Designing a nanobody against an SCP domain protein from Clitoria ternatea

How can a small binder grip a surface that mixes oily side chains with charged and polar ones? Nonpolar groups gain from being covered, but polar groups give up water when buried and need partners in return. That is the problem posed by this site on an SCP domain-containing protein from Clitoria ternatea. Every structure and outcome here is computed by prediction, and nothing has been measured in a laboratory.

Target sequence, possibly one domain of the protein: MCYITLAQDSPEEYLDEHNKARAEVGVGPLKWNETIAAYALKYAKLMVEKNCDVAPSRGPYGESQALGVEMSGADAVTLWLSEKPNYELKSNKCVFGECSHYTQMVWRNSTDLGCASLKCPTVGVFIICNYSPPGNIKGETPY

Starting nanobody: DVQLVESGGGLVQPGGSLRLSCAASESIARYKFWAWYRQGPGEQRELVAVIFGERNTLYADSVKGRFTISRDNAKNMVYLLMSNLRPEDTAVYYCNRLFKDPWGQGTQVTVSS

Predicted complex (target, then binder):
Amino acid sequence: MCYITLAQDSPEEYLDEHNKARAEVGVGPLKWNETIAAYALKYAKLMVEKNCDVAPSRGPYGESQALGVEMSGADAVTLWLSEKPNYELKSNKCVFGECSHYTQMVWRNSTDLGCASLKCPTVGVFIICNYSPPGNIKGETPY
Amino acid sequence: DVQLVESGGGLVQPGGSLRLSCAASESIARYKFWAWYRQGPGEQRELVAVIFGERNTLYADSVKGRFTISRDNAKNMVYLLMSNLRPEDTAVYYCNRLFKDPWGQGTQVTVSS
């Protein structure tokens, strides 16, 4: 029997920090998209079935994932936003480590967001957000 | 605004260790996230380590296995234990509530052969 805990985070819990960050760099807000959220939830259920041995979904959307004990949607977004200092606009490069969660968050041409979170018993909360159109196109700047 | 004071930096030889400390003007227990960043000359601040709650930790690939972030709510301190230090770890180190203003002055770590 697959153990699944339904998502309890509101769209605003994901959107607020995204849209604050987007406003700071002059790009328009994301809007919630139920079709993308359904995709995210379907994938999260698969991850719970695999006891959160997480892997990318490799679907048609931009994608960010997180896993953490007692992590909320807002917490995951805060963690992704923490990559901002790794990104340098002038060179359009991650000057350290990873910055792709941040650049996806502020990607000008991405207009829609859908996310889900599910508890993995004994492991933590799995959180996934998907974006359409996908961002992080090689050679393009996010803003 | 939370005021932050970093300490514990210094000059150390490659392979050495340091423990950085971060004191905050408010209780650190009020915030879920604490992080360490570093900034080398002419560079942007790099996220080094994050602690979320009491036990979720994330590290930059460049420091995994060598650095440990921790928090002690009773002492009201956030720490970064750095071991097996390398010259490329030379930087000013900052603690922060995950890239929120304001920042402290930081603490200089210099690793020289």

Numbering runs sequentially along each chain, without an antibody numbering scheme. Swaps are always in the nanobody, whose binding loops are CDR1, CDR2 and CDR3. Each variant is built on, and compared with, the best design so far, called the current lead. The first lead is the starting design, which cannot be placed reliably on the target.

1. Q: What happens when phenylalanine 52, in CDR2, is swapped to alanine? A: The swap is predicted to weaken binding and is dropped. Alanine removes a broad aromatic ring that could cover nonpolar surface, but neither design docks convincingly, so no particular contact can be blamed.

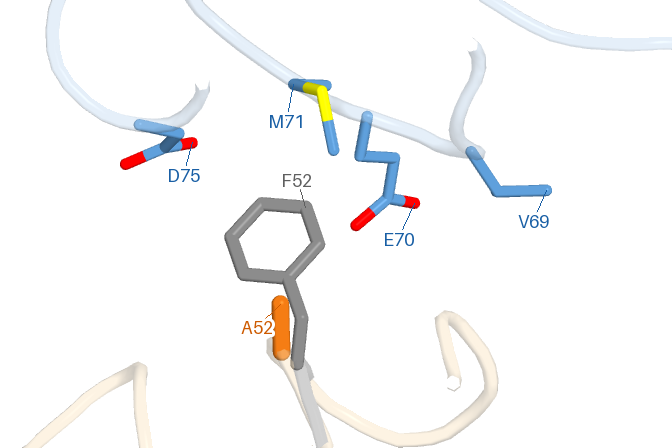
Phenylalanine 52 to alanine near target Val69, Glu70, Met71 and Asp75, with the old side chain gray, the new one orange and target residues blue. Each close-up shows one of several predicted models, with close polar atoms joined by dashes; the text follows the consensus of the predictions, so the two can differ.

2. Q: How does CDR2 take arginine 55 to phenylalanine together with leucine 58 to asparagine? A: The modelled interface deteriorates, and the lead stands. One swap removes a charge and the other makes an oily position polar. Placement stays uncertain, and the two effects cannot be separated.

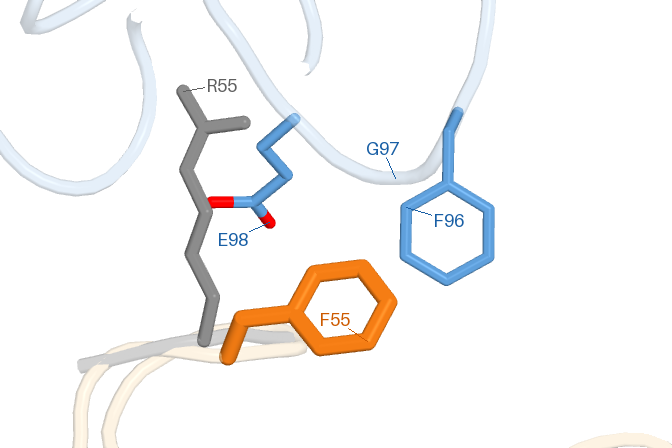
Arginine 55 to phenylalanine, overlaid near target Phe96, Gly97 and Glu98.

3. Q: What does leucine 98 to glutamine do in CDR3? A: Predicted binding is weaker, so leucine stays. An amide is costlier to bury than a hydrocarbon, though without a trustworthy pose that explanation is only a guess.

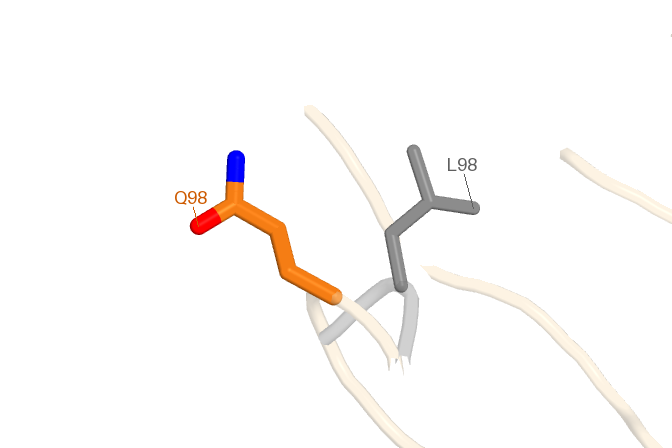
Leucine 98 to glutamine, overlaid, with no target residue close enough to draw.

4. Q: What about arginine 55 to methionine, in CDR2? A: Predicted binding is about the same, and the lead is kept. Methionine is long and flexible like arginine, but uncharged. Since neither design settles on the target, this says little about what the charge could do in a docked complex.

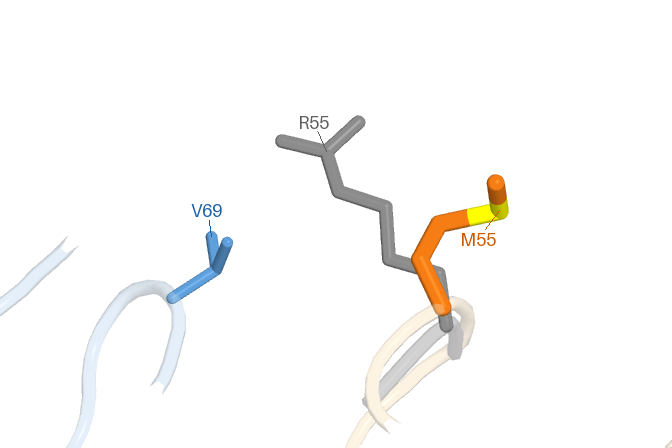
Arginine 55 to methionine near target Val69.

5. Q: How does phenylalanine 33 to valine, in CDR1, fare? A: It is predicted to diminish binding and is set aside. Valine remains nonpolar but has far less reach and area. There are still no dependable contacts to explain the result.

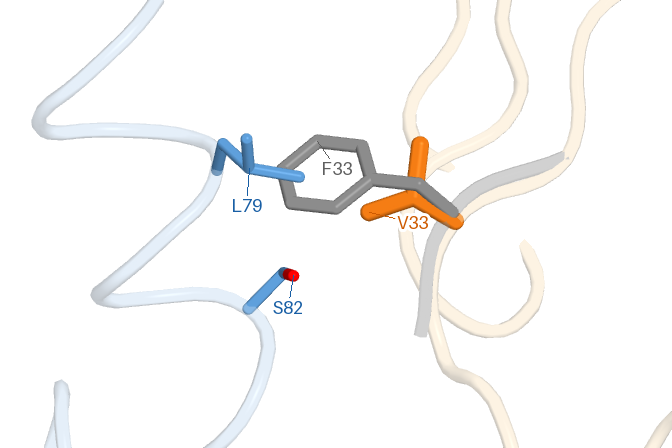
Phenylalanine 33 to valine, overlaid near target Leu79 and Ser82.

6. Q: What follows from tyrosine 31 to serine in CDR1, paired with leucine 58 to tyrosine in CDR2? A: The modelled interface improves, making this the current lead. A credible pose emerges, in which Tyr58 lies against target Leu79 and hydrogen-bonds to the backbone of target Leu67. Tyrosine suits such a mixed surface, offering both a ring and a hydroxyl. Ser31 has no consistent contact, but may still contribute, so the credit belongs to the pair.

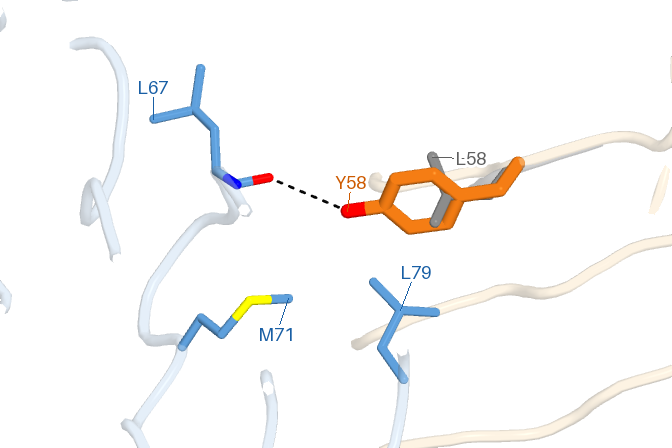
Leucine 58 to tyrosine near target Leu67, Met71 and Leu79.

7. Q: What is the effect of asparagine 56 to alanine, in CDR2? A: It is predicted to boost binding greatly, and the variant becomes the lead. Asn56 rested on target Gly68, whereas Ala56 meets target Glu70 as the nanobody shifts. Arg55 now lies along Glu70 and forms a salt bridge with it, and Thr57 makes a backbone-to-backbone hydrogen bond with target Val69. These gains apparently outweigh the loss of Phe33's contacts with target Asp75 and Leu79, and of Gln44's bond to the target Pro85 backbone. The small methyl group probably lets the loop settle against the target strand.

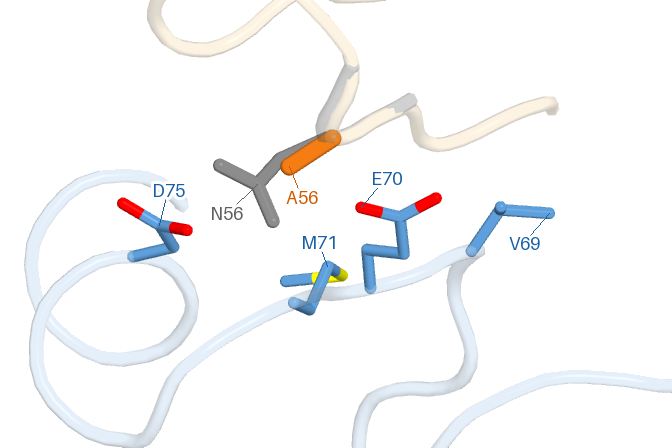
Asparagine 56 to alanine, overlaid near target Val69, Glu70, Met71 and Asp75.

8. Q: How does CDR2 respond to alanine 56 to valine plus threonine 57 to isoleucine? A: The pair is predicted to destabilize the complex and is not kept. The pose moves: Val56 loses touch with target Glu70, and Ile57 meets target Leu79 instead of bonding to Val69. Arg55's salt bridge and Tyr58's contact with Leu79 disappear. New contacts from Lys32 and Phe33 to target Asp75, and from Glu46 to target Phe96, do not compensate. Added bulk may push the loop out of register.

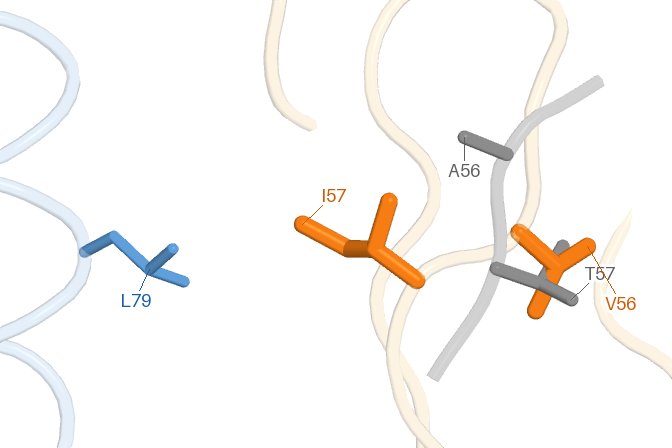
Alanine 56 to valine and threonine 57 to isoleucine, overlaid near target Leu79.

9. Q: And alanine 56 to valine with tyrosine 58 to isoleucine, both in CDR2? A: Predicted binding is much weaker, leaving the lead unchanged. Ala56 had touched target Glu70 and Tyr58 target Leu79, but the variant has no reliable placement. Crowding at 56, loss of the ring at 58, or both could be responsible.

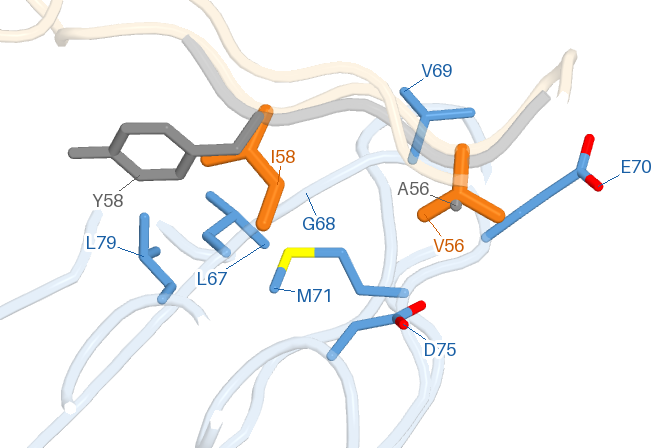
Alanine 56 to valine and tyrosine 58 to isoleucine, overlaid near target Leu67, Val69, Glu70 and Leu79.

10. Q: What comes of phenylalanine 52 to tyrosine, in CDR2? A: The modelled interface deteriorates sharply, so phenylalanine remains. Its ring sits against target Met71, Asp75 and Leu79, and with tyrosine the pose becomes uncertain. The only difference is a hydroxyl, which suggests that this spot lacks room for it or a partner to bond with it.

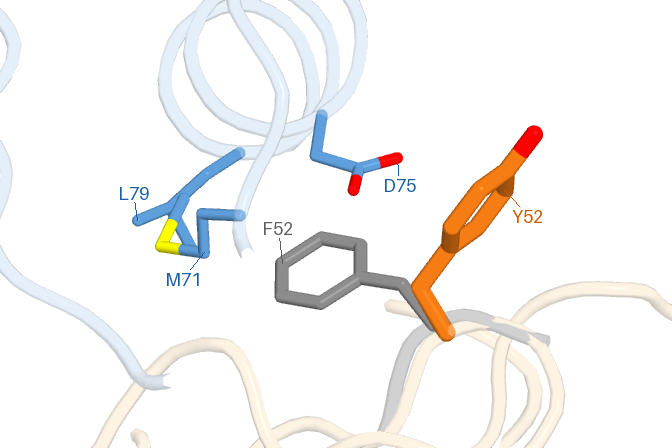
Phenylalanine 52 to tyrosine, overlaid near target Met71, Asp75 and Leu79.

11. Q: What if CDR2 receives alanine 56 to asparagine and tyrosine 58 to methionine? A: These swaps are predicted to weaken binding severely and are discarded. Met58 still reaches target Leu79, but Asn56 sits on target Gly68 and Val69 instead of Glu70. Arg55's salt bridge and Thr57's backbone bond vanish, while the older Phe33 and Gln44 contacts return. This largely reverses the shift in variant 7, pointing toward asparagine, although methionine may share the blame.

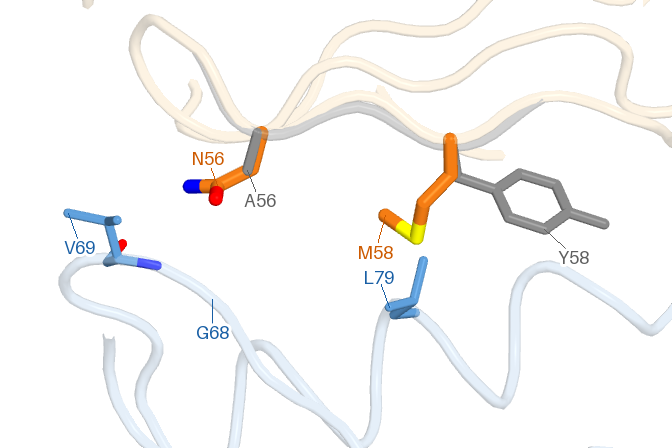
Alanine 56 to asparagine and tyrosine 58 to methionine, overlaid near target Gly68, Val69 and Leu79.

12. Q: How do arginine 30 to serine in CDR1 and tyrosine 58 to lysine in CDR2 fare together? A: Predicted binding is far weaker, and the lead holds. Position 30 has no lasting contact with either side chain. The nanobody adopts a different pose, with Lys58 only grazing target Glu98. A charged chain is plausibly a poor replacement for a ring on target Leu79, though that swap is not tested alone.

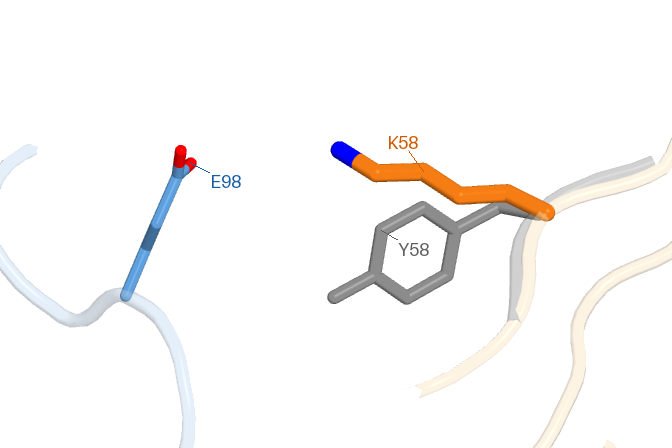
Tyrosine 58 to lysine, overlaid near target Glu98.

13. Q: What does leucine 98 to tyrosine bring to CDR3? A: It is predicted to strengthen binding and is carried forward. Like leucine, Tyr98 rests on target Ser82, and the nanobody's Phe33 now touches that serine too. The broader ring may fill out the packing against this target helix.

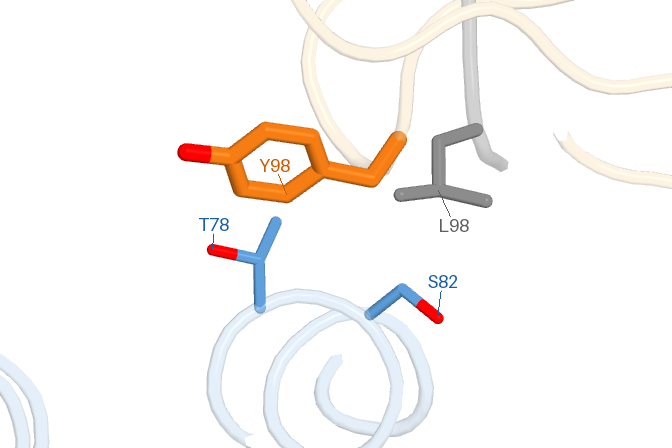
Leucine 98 to tyrosine near target Thr78 and Ser82.

14. Q: With Tyr98 in place, what do alanine 56 to asparagine and tyrosine 58 to methionine do? A: They are predicted to destabilize the complex greatly and are again dropped. Where the lead touches target Glu70 and Leu79 through these positions, the variant has no dependable pose. The gain in CDR3 apparently cannot offset this change to CDR2.

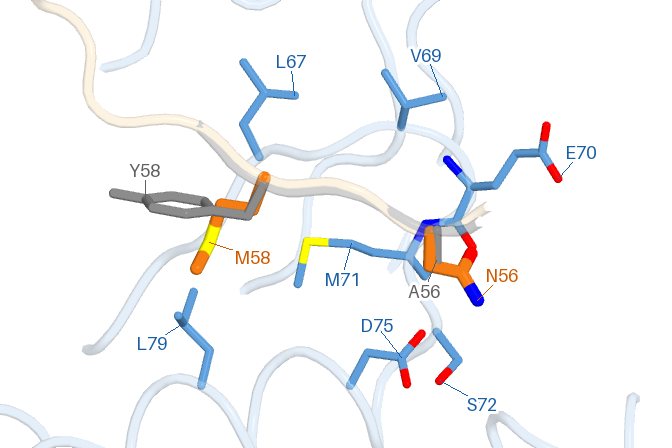
Alanine 56 to asparagine and tyrosine 58 to methionine, overlaid near target Leu67, Val69, Glu70 and Leu79.

15. Q: What happens with phenylalanine 52 to valine and tyrosine 58 to leucine, in CDR2? A: The modelled interface deteriorates drastically, and both rings are retained. They had covered target Met71, Asp75 and Leu79 between them, and the variant no longer docks convincingly. Both replacements are oily, so size and shape probably matter as well as hydrophobicity.

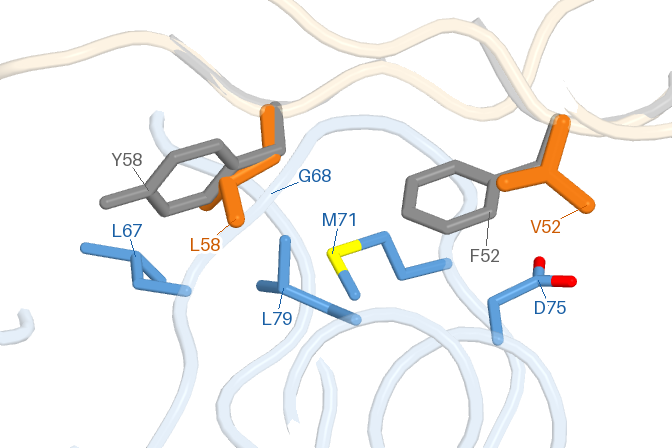
Phenylalanine 52 to valine and tyrosine 58 to leucine, overlaid near target Met71, Asp75 and Leu79.

16. Q: How does CDR2 take arginine 55 to lysine with threonine 57 to proline? A: The pair is predicted to diminish binding steeply and is rejected. The lead's salt bridge to target Glu70 and backbone bond to target Val69 give way to an uncertain placement. Lysine keeps the positive charge, but proline restricts the backbone and has no amide hydrogen to donate. Proline is therefore the likelier cause, though neither swap is isolated.

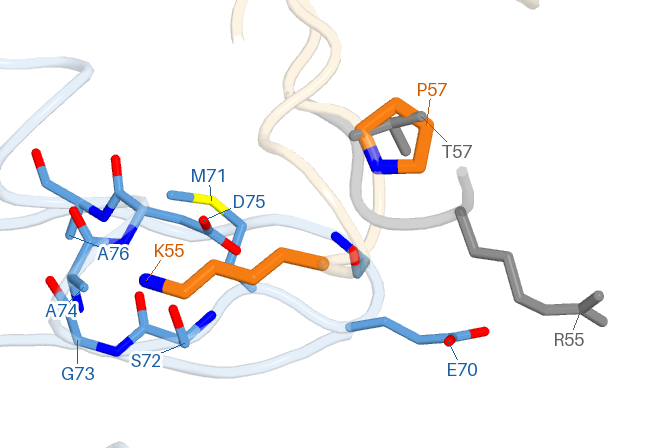
Arginine 55 to lysine and threonine 57 to proline, overlaid near target Val69, Glu70, Met71 and Asp75.

17. Q: What results from phenylalanine 33 to asparagine, in CDR1? A: Predicted binding is much weaker, so Phe33 stays. Its ring spans target Thr78 and Ser82, whereas asparagine merely brushes Thr78. Phe52 also trades target Leu79 for Thr78. Together with the earlier valine result, this suggests that position 33 needs a large side chain.

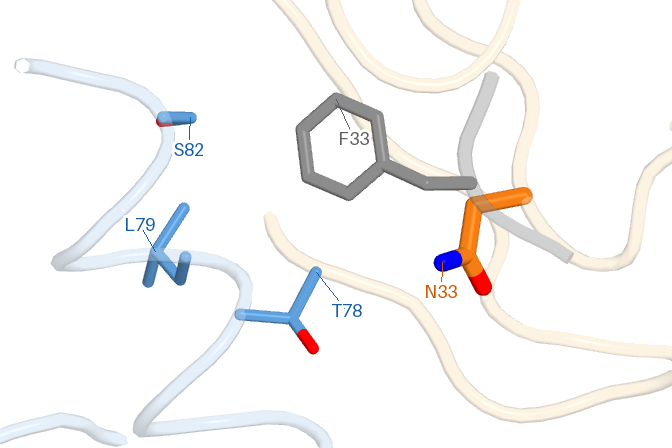
Phenylalanine 33 to asparagine near target Thr78, Leu79 and Ser82.

18. Q: What do lysine 100 to glycine and aspartate 101 to glutamate do in CDR3? A: They are predicted to stabilize the complex, giving a new lead. Neither position holds a steady contact before or after. However, neighbouring Phe99 gains target Leu81 and Ser82, and Phe52 adds target Thr78. Glycine's flexibility might help the loop present Phe99, but the effect appears indirect and cannot be assigned to either swap.

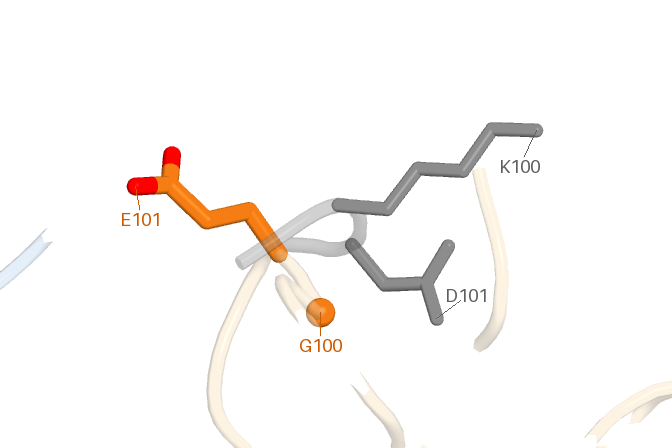
Lysine 100 to glycine and aspartate 101 to glutamate, with no target residue close enough to draw.

Variant 18 is the best design overall, carrying Ser31, Ala56, Tyr58, Tyr98, Gly100 and Glu101. Its predicted binding is far stronger than the starting design's, and its interface is modelled with confidence.

Final nanobody: DVQLVESGGGLVQPGGSLRLSCAASESIARSKFWAWYRQGPGEQRELVAVIFGERATYYADSVKGRFTISRDNAKNMVYLLMSNLRPEDTAVYYCNRYFGEPWGQGTQVTVSS

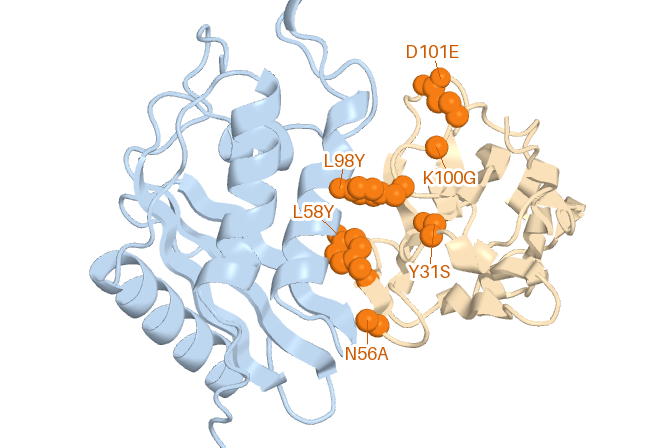
The whole final complex, with the target pale blue, the nanobody pale orange and side chains that differ from the start as orange spheres.

So what does this target want? Along its helical surface, the predictions favor aromatic rings. The nanobody's Phe52 covers target Met71, Asp75, Thr78 and Leu79, with Tyr58 also on Leu79. Phe33 and Tyr98 share target Thr78 and Ser82, and Phe99 meets target Leu81, Ser82, Lys84 and Pro85.

Beside the target strand, they favor a small Ala56, a backbone at 57 able to bond with target Val69, and Arg55 paired with target Glu70. The final model also has Lys32 in a salt bridge with target Asp75, and framework residues Gln44 and Arg45 lying on target Phe96 and bonding to the backbones of target Val95 and Gly97, respectively. Those three nanobody positions are never varied, so their importance is untested.

The predictions argue against shrinking the rings at 33 and 52, adding a hydroxyl at 52, or putting asparagine at 56. Valine at 56, isoleucine or proline at 57, and nonaromatic residues at 58 also look unfavorable, though that evidence comes only from paired swaps.